User: The target is a GGDEF domain-containing protein from Holdemanella.

Target sequence: MTGISNRRSREKMIERVLNNKVSGMMCLVDCDKFKSINDTYGYMAVDEVIVAIAHTLQKSCRDKDVAMRLGGDEFALFIPGVTERKCANAFFKRLFENLKQIQIESIKDHPIIMSLGLAFMMEKKN

Starting minibinder sequence: MTIKERLEKLLRLLKKIFGKRIKINKIYKYESDEDSAVFVLEIEIDGKKFFVPYRVKLPFKNKKN

The predicted pose of the binder on its target:
Amino acid sequence: MTGISNRRSREKMIERVLNNKVSGMMCLVDCDKFKSINDTYGYMAVDEVIVAIAHTLQKSCRDKDVAMRLGGDEFALFIPGVTERKCANAFFKRLFENLKQIQIESIKDHPIIMSLGLAFMMEKKN
Amino acid sequence: MTIKERLEKLLRLLKKIFGKRIKINKIYKYESDEDSAVFVLEIEIDGKKFFVPYRVKLPFKNKKN
Repeated sequence: MTGISNRRSREKMIERVLNNKVSGMMCLVDCDKFKSINDTYGYMAVDEVIVAIAHTLQKSCRDKDVAMRLGGDEFALFIPGVTERKCANAFFKRLFENLKQIQIESIKDHPIIMSLGLAFMMEKKN
Repeated sequence: MTIKERLEKLLRLLKKIFGKRIKINKIYKYESDEDSAVFVLEIEIDGKKFFVPYRVKLPFKNKKN
């Protein structure tokens, strides 16, 4: 497994959201029909899928961005400074292009489709 | 997965990240149709307040026209 899923990533995520960082975008990513990959191809194929997704997400992040695995096929990214849909759409397009390039030989007959949710974390000041 | 299930997933995932530090104070729903919705959450994390717009759009997948 990559470094994306350890406790350091969670601590970094919390720090980036809370400690004097600008508002930003939370991306929530999961794999559609993930259970069916495990049912059809077994846990080794599942592990390959998870590793490929995690690697791709980390490649899509810049040094200030944070990626973490939440468990199973669920991942979160925090992208500081992105609070408008135009900027979010550019990142989203780049991310999907990278995810589309994932190829895993053992499951080549099962397309990997990802769903993405965007939440803007906008600090409310008095 | 439905629009409602996407919102519930967001809430669950935020709680996985922040644990007991996060409180969800209010949820508003805007401009909802079959494939999309906009929610606005008012949340607190360790007393710091956030206004969180969350747009859900279900992707078009598994080509069946």

Reply: All the structures and binding outcomes discussed here are computed predictions, and none has been measured.

User: The first step makes two substitutions in the binder, Arg6Gln and Phe50Met. What happens?

Reply: The pair is predicted to weaken binding severely, and no reliable complex emerges. In the parent sequence, Arg6 on the first helix only grazes target Asp30 and Ser115, while Phe50 on the third strand lies against target Val17, Leu18, Met121, Met122 and Glu123. Losing that well-surrounded ring is a plausible cause, though the two effects cannot be separated. Neither change is kept.

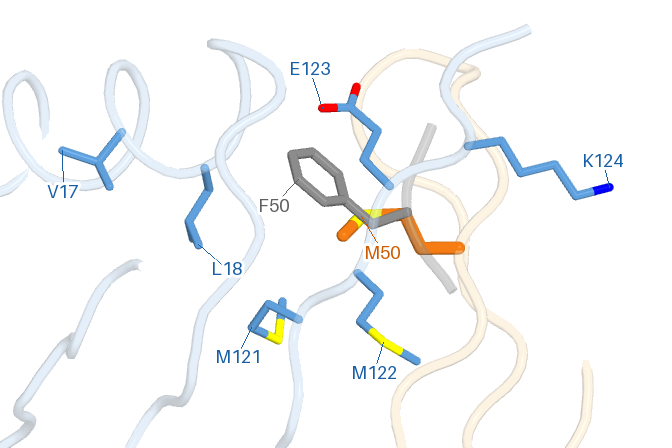
Phe50Met near target Val17, Leu18 and Met121 to Lys124, with the old side chain in gray, the new one in orange and target residues in blue. Dashes in these pictures mark polar contacts in a single prediction; the description keeps to bonds found in a majority of the models.

User: What about Leu10Phe, in the first helix?

Reply: It is predicted to bind better and becomes the parent sequence. Leucine touches target Leu28, whereas phenylalanine reaches Ala119. The larger ring may fill the space over these nonpolar strand residues more fully.

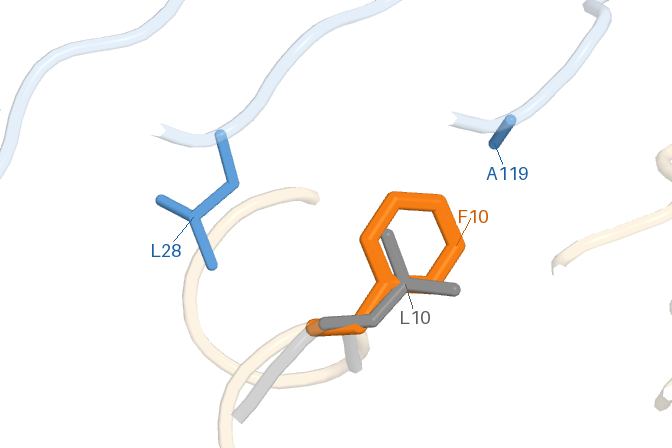
Leu10Phe with target Leu28 and Ala119.

User: How do Ile17Tyr and Val52Ile do together?

Reply: They underperform badly in silico, giving no trustworthy binding arrangement, and are dropped. Binder Ile17 nestles among target Met13, Met26 and Leu70, with a backbone hydrogen bond to Arg10, and binder Val52 touches target Met121. Both replacements add bulk, so crowding is possible at either site.

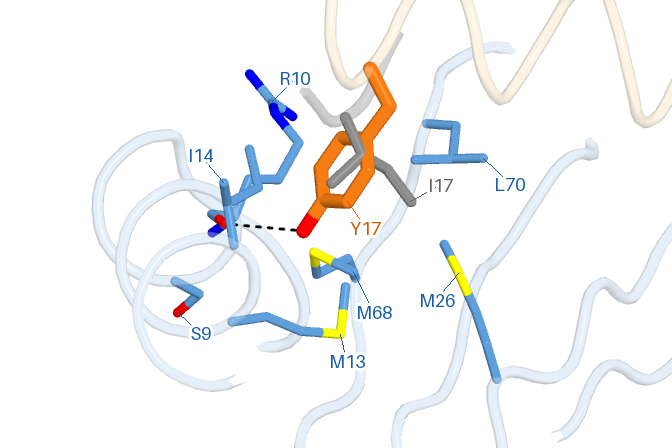
Ile17Tyr among target Arg10, Met13, Ile14, Met26, Met68 and Leu70.

User: And Leu13Met with Arg55His?

Reply: This pair is predicted to strengthen binding, and both substitutions join the parent sequence. In the helix, Met13 keeps leucine's contacts with target Leu28 and Leu70 and adds Met26 and Ala76, as a flexible nonpolar chain can. On the strand, His55 keeps the backbone hydrogen bond to target Leu118, meets Phe120, and removes a positive charge beside target Arg85. Better filling and less repulsion could each contribute.

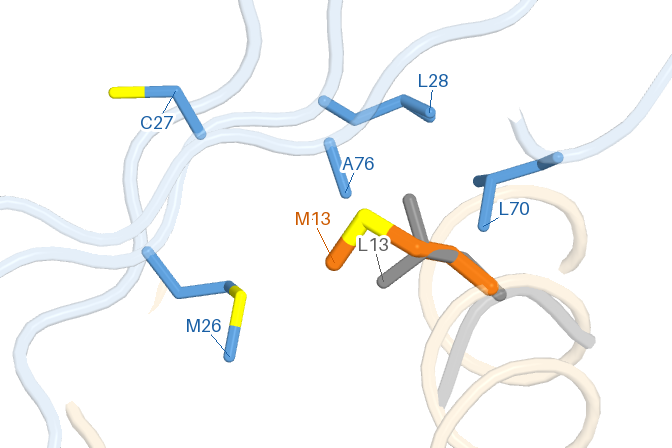
Leu13Met with target Met26, Leu28, Leu70 and Ala76.

User: What comes of Val40Leu and Phe51Thr?

Reply: Predicted binding is essentially unchanged, so the parent sequence stays. Binder position 40, on the second strand, has no consistent target contact either way. Thr51 retains phenylalanine's backbone hydrogen bond with target Met122 and its contact with Lys124, suggesting that a ring is not essential here.

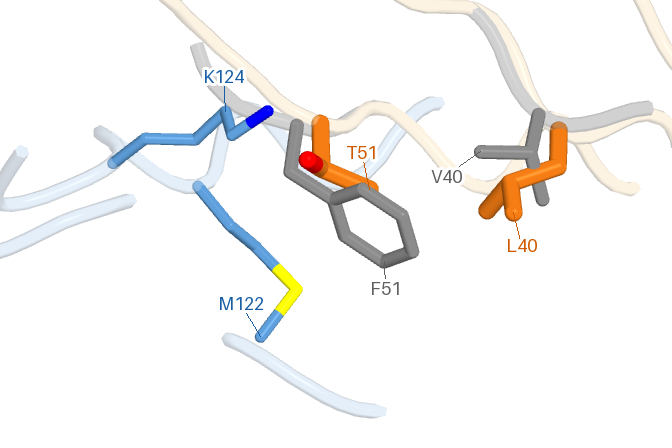
Phe51Thr and Val40Leu, with target Met122 and Lys124.

User: What happens with Phe10Tyr and Lys48Asn?

Reply: The variant is predicted to bind far worse, with no dependable placement on the target, and is discarded. Binder Phe10 rests against target Ala119, where an added hydroxyl might be buried without a partner. Binder Lys48 hydrogen-bonds to the backbone of target Leu18, which the shorter asparagine might not reach. Either could be responsible.

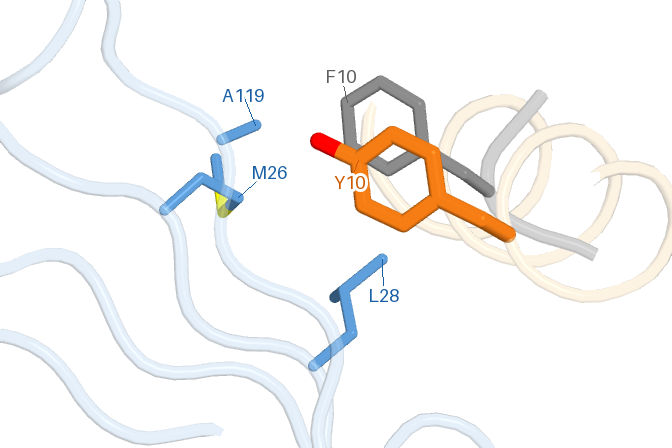
Phe10Tyr with target Met26, Leu28 and Ala119.

User: How does Pro53Arg fare, on the third strand?

Reply: It performs about as well as the parent sequence in silico and is not adopted. Both residues touch target Phe120 and share a backbone hydrogen bond with it. Arginine gives up contact with target Met122 but hydrogen-bonds to the backbone of Thr83, perhaps an even trade.

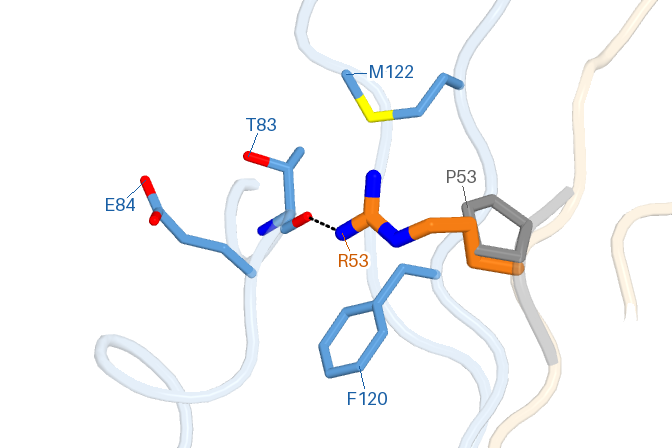
Pro53Arg with target Thr83, Glu84, Phe120 and Met122.

User: What do Ile17Val and Tyr54Pro do?

Reply: They are predicted to weaken binding greatly and are not carried forward. The smaller Val17 still touches target Met13 and Met68 but loses Met26 and Leu70. Binder Tyr54 covers target Gly117, Leu118 and Ala119, while proline only brushes Arg85 and Leu118 and may distort the strand. Binder Lys9 also loses its salt bridge to target Glu74. The damage cannot be assigned to one substitution.

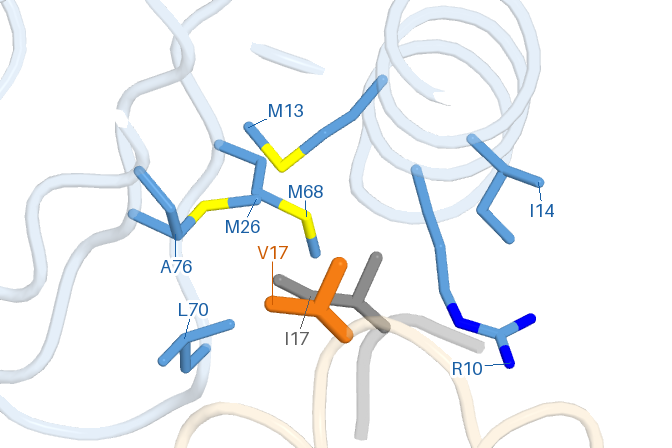
Ile17Val among target Arg10, Met13, Met26, Met68 and Leu70.

User: And Phe51Tyr with Tyr54Leu?

Reply: Together they outperform the parent sequence in silico and are both carried forward. Tyr51 keeps its backbone bond with target Met122 and its contact with Lys124, and now also leans against Met122. Leu54 covers the same target stretch as tyrosine, Gly117 to Ala119. Meanwhile binder Phe10 shifts from target Ala119 to Leu116 and Gly117, and binder Arg6 settles against target Ser115. The smaller leucine may let the helix sit differently, though this step does not isolate it.

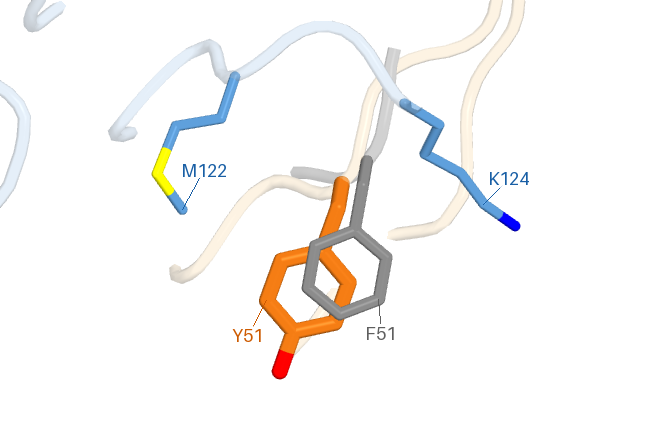
Phe51Tyr with target Met122 and Lys124.

User: What is the effect of Lys49Glu and Leu54Tyr?

Reply: The result is predicted to bind worse, so the parent sequence stands. Glu49 keeps lysine's backbone bond and contact with target Lys124, and Tyr54 still covers target Gly117 to Ala119. The differences lie elsewhere: binder Phe10 returns to target Ala119, leaving Leu116 and Gly117, and binder Arg6 no longer rests against target Ser115.

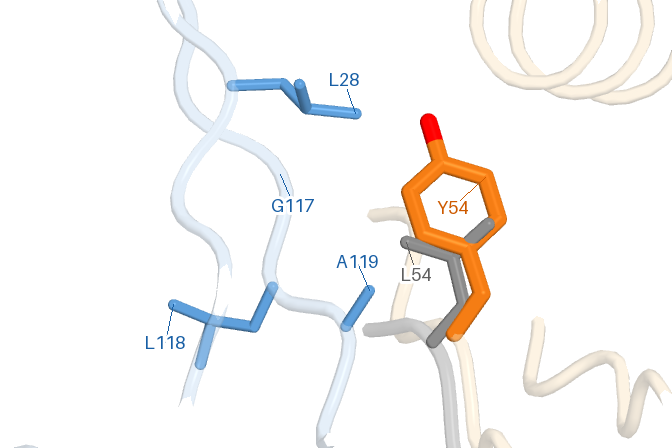
Leu54Tyr with target Leu28, Gly117, Leu118 and Ala119.

User: How about Lys48Arg?

Reply: Predicted binding hardly moves, and lysine stays. Arginine preserves the hydrogen bond to the backbone of target Leu18, loses one to Asn20, and gains a salt bridge with Glu123. Binder Arg21 and Asp46 lose contact with target Ile14 and Leu18, respectively, which may offset the gain.

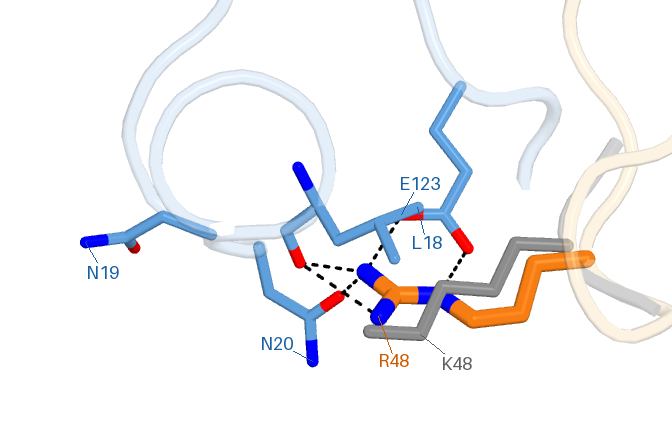
Lys48Arg with target Leu18, Asn19, Asn20 and Glu123.

User: What does Lys49Glu do alone?

Reply: It makes no real difference in silico and is not kept. The backbone bond and contact with target Lys124 persist, and no salt bridge forms despite the now opposite charges. This strand position seems to work mainly through its backbone.

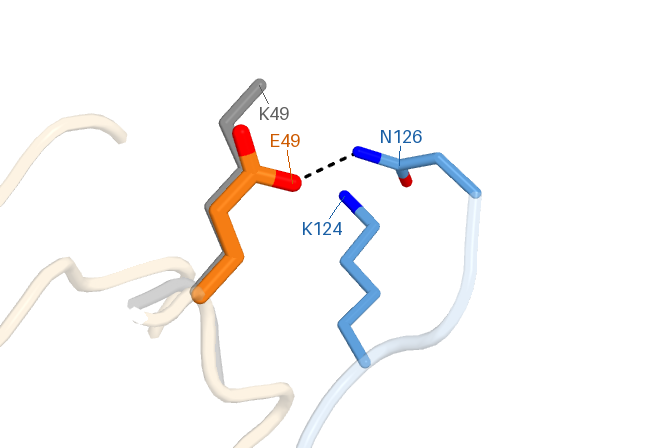
Lys49Glu with target Lys124 and Asn126.

User: And Leu54Tyr alone?

Reply: It underperforms in silico, so leucine remains. Tyrosine touches target Gly117 and Ala119 but not Leu118. Again binder Phe10 moves from target Leu116 and Gly117 to Ala119, and binder Arg6 stops resting against target Ser115. This isolates a predicted preference for leucine over tyrosine, possibly because the bulkier ring competes with Phe10 for space.

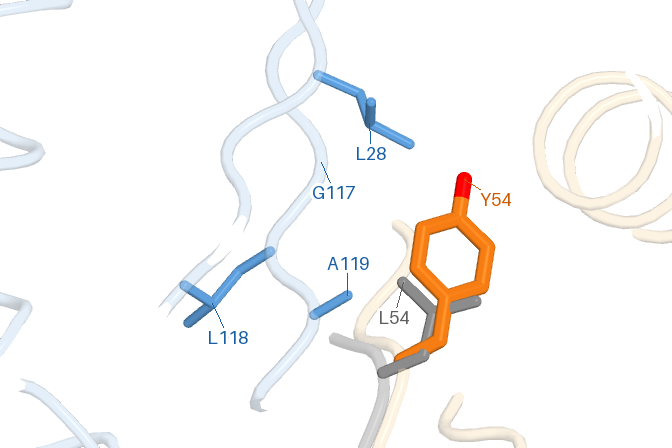
Leu54Tyr beside target Leu28 and Gly117 to Ala119.

User: What happens with Leu58Val, in the loop after the third strand?

Reply: Binding is predicted to stay about the same, and the parent sequence is retained. Leucine only skims target Ser115 and valine makes no lasting contact, so there seems little to lose.

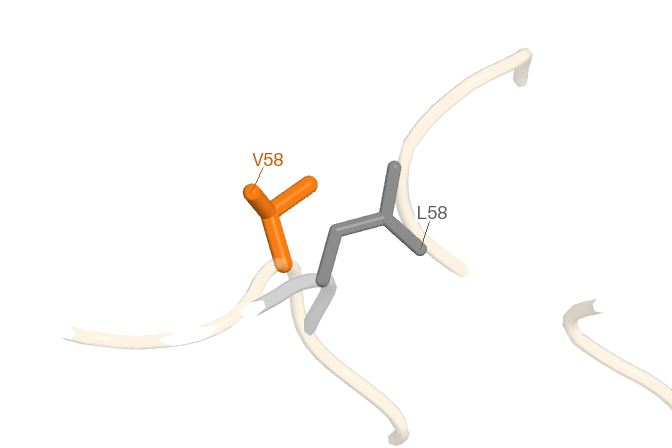
Leu58Val, with no target residue close enough to be drawn.

User: How do His55Ser and Phe60Tyr turn out?

Reply: They are predicted to weaken binding and are left out. Ser55 keeps the backbone bond with target Leu118 but loses histidine's side-chain contacts with Arg85, Leu118 and Phe120. In the binder's tail, Phe60 sits against target Phe96, Leu99 and Met114 and shares a backbone bond with Met114, whereas tyrosine holds no stable contact. Its hydroxyl may suit that greasy patch poorly, but either loss could explain the outcome.

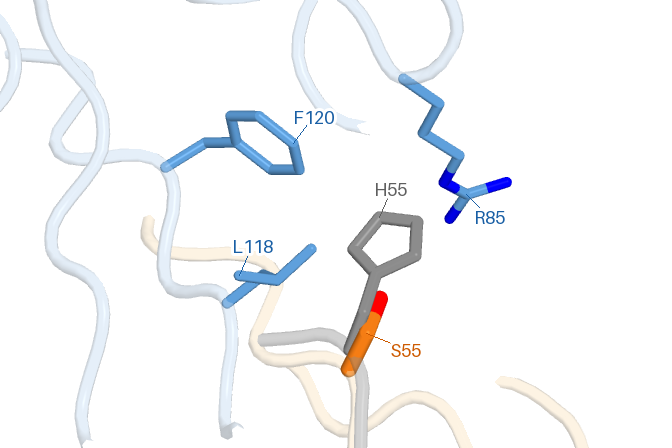
His55Ser with target Arg85, Leu118 and Phe120.

User: What about Pro53Arg combined with Leu54Tyr?

Reply: This variant is predicted to bind worse, and the parent sequence is unchanged. Arg53 keeps the backbone bond with target Phe120 but lacks proline's side-chain contacts with Phe120 and Met122. Tyr54 covers target Gly117 to Ala119, while binder Phe10 trades target Leu116 for Ala119 and binder Arg6 loses its salt bridge to target Asp32. Tyrosine is the likelier cause, since it also underperforms alone.

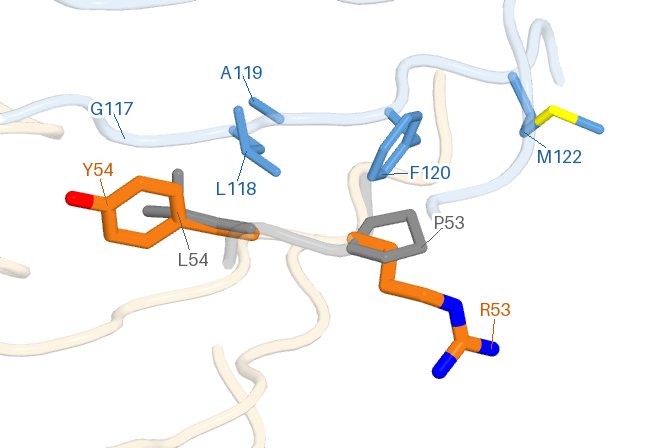
Leu54Tyr and Pro53Arg with target Gly117 to Phe120 and Met122.

User: Which design is best overall?

Reply: The best carries Leu10Phe, Leu13Met, Phe51Tyr, Tyr54Leu and Arg55His. It is predicted to bind far better than the starting design, with a confidently modelled interface.

Its sequence: MTIKERLEKFLRMLKKIFGKRIKINKIYKYESDEDSAVFVLEIEIDGKKFYVPLHVKLPFKNKKN

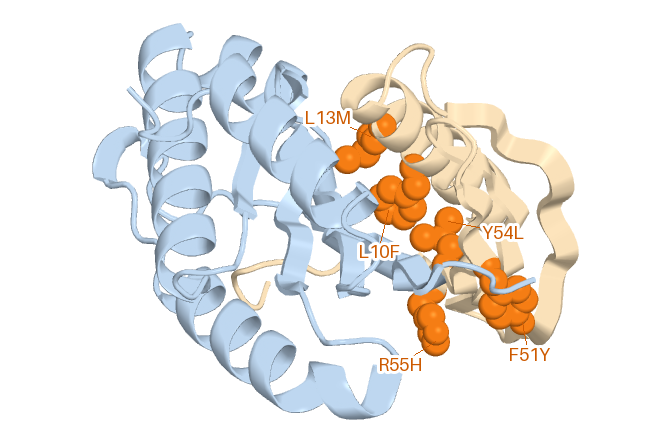
The whole final complex, with the target in pale blue, the binder in pale orange and side chains that differ from the start as orange spheres.

User: What does this target want from a binder?

Reply: The predictions favor a strand paired with the target's Leu118 to Lys124 stretch through the backbones of binder positions 49, 51, 53 and 55. The first three tolerate some quite different side chains. Binder Phe50 and Val52 supply nonpolar contact around target Met121, leucine is preferred to tyrosine at 54, and His55 touches target Phe120 without arginine's charge beside Arg85.

They also favor a helix with a nonpolar face, binder Phe10, Met13 and Ile17, over target Met26, Leu28, Leu70 and Gly117. At its edge, binder Arg6, Lys9 and Lys16 pair with the acidic patch of target Asp30, Asp32 and Glu74. A long positive side chain at binder 48 reaches the backbone of target Leu18, and binder Phe60 holds the tail against target Phe96, Leu99 and Met114.

The clearest thing to avoid is tyrosine at binder 54. Other warnings come only from paired substitutions and are less certain: tyrosine at 10, 17 or 60, valine at 17, proline at 54, serine at 55, and replacing Arg6, Lys48 or Phe50 with a shorter or less bulky side chain.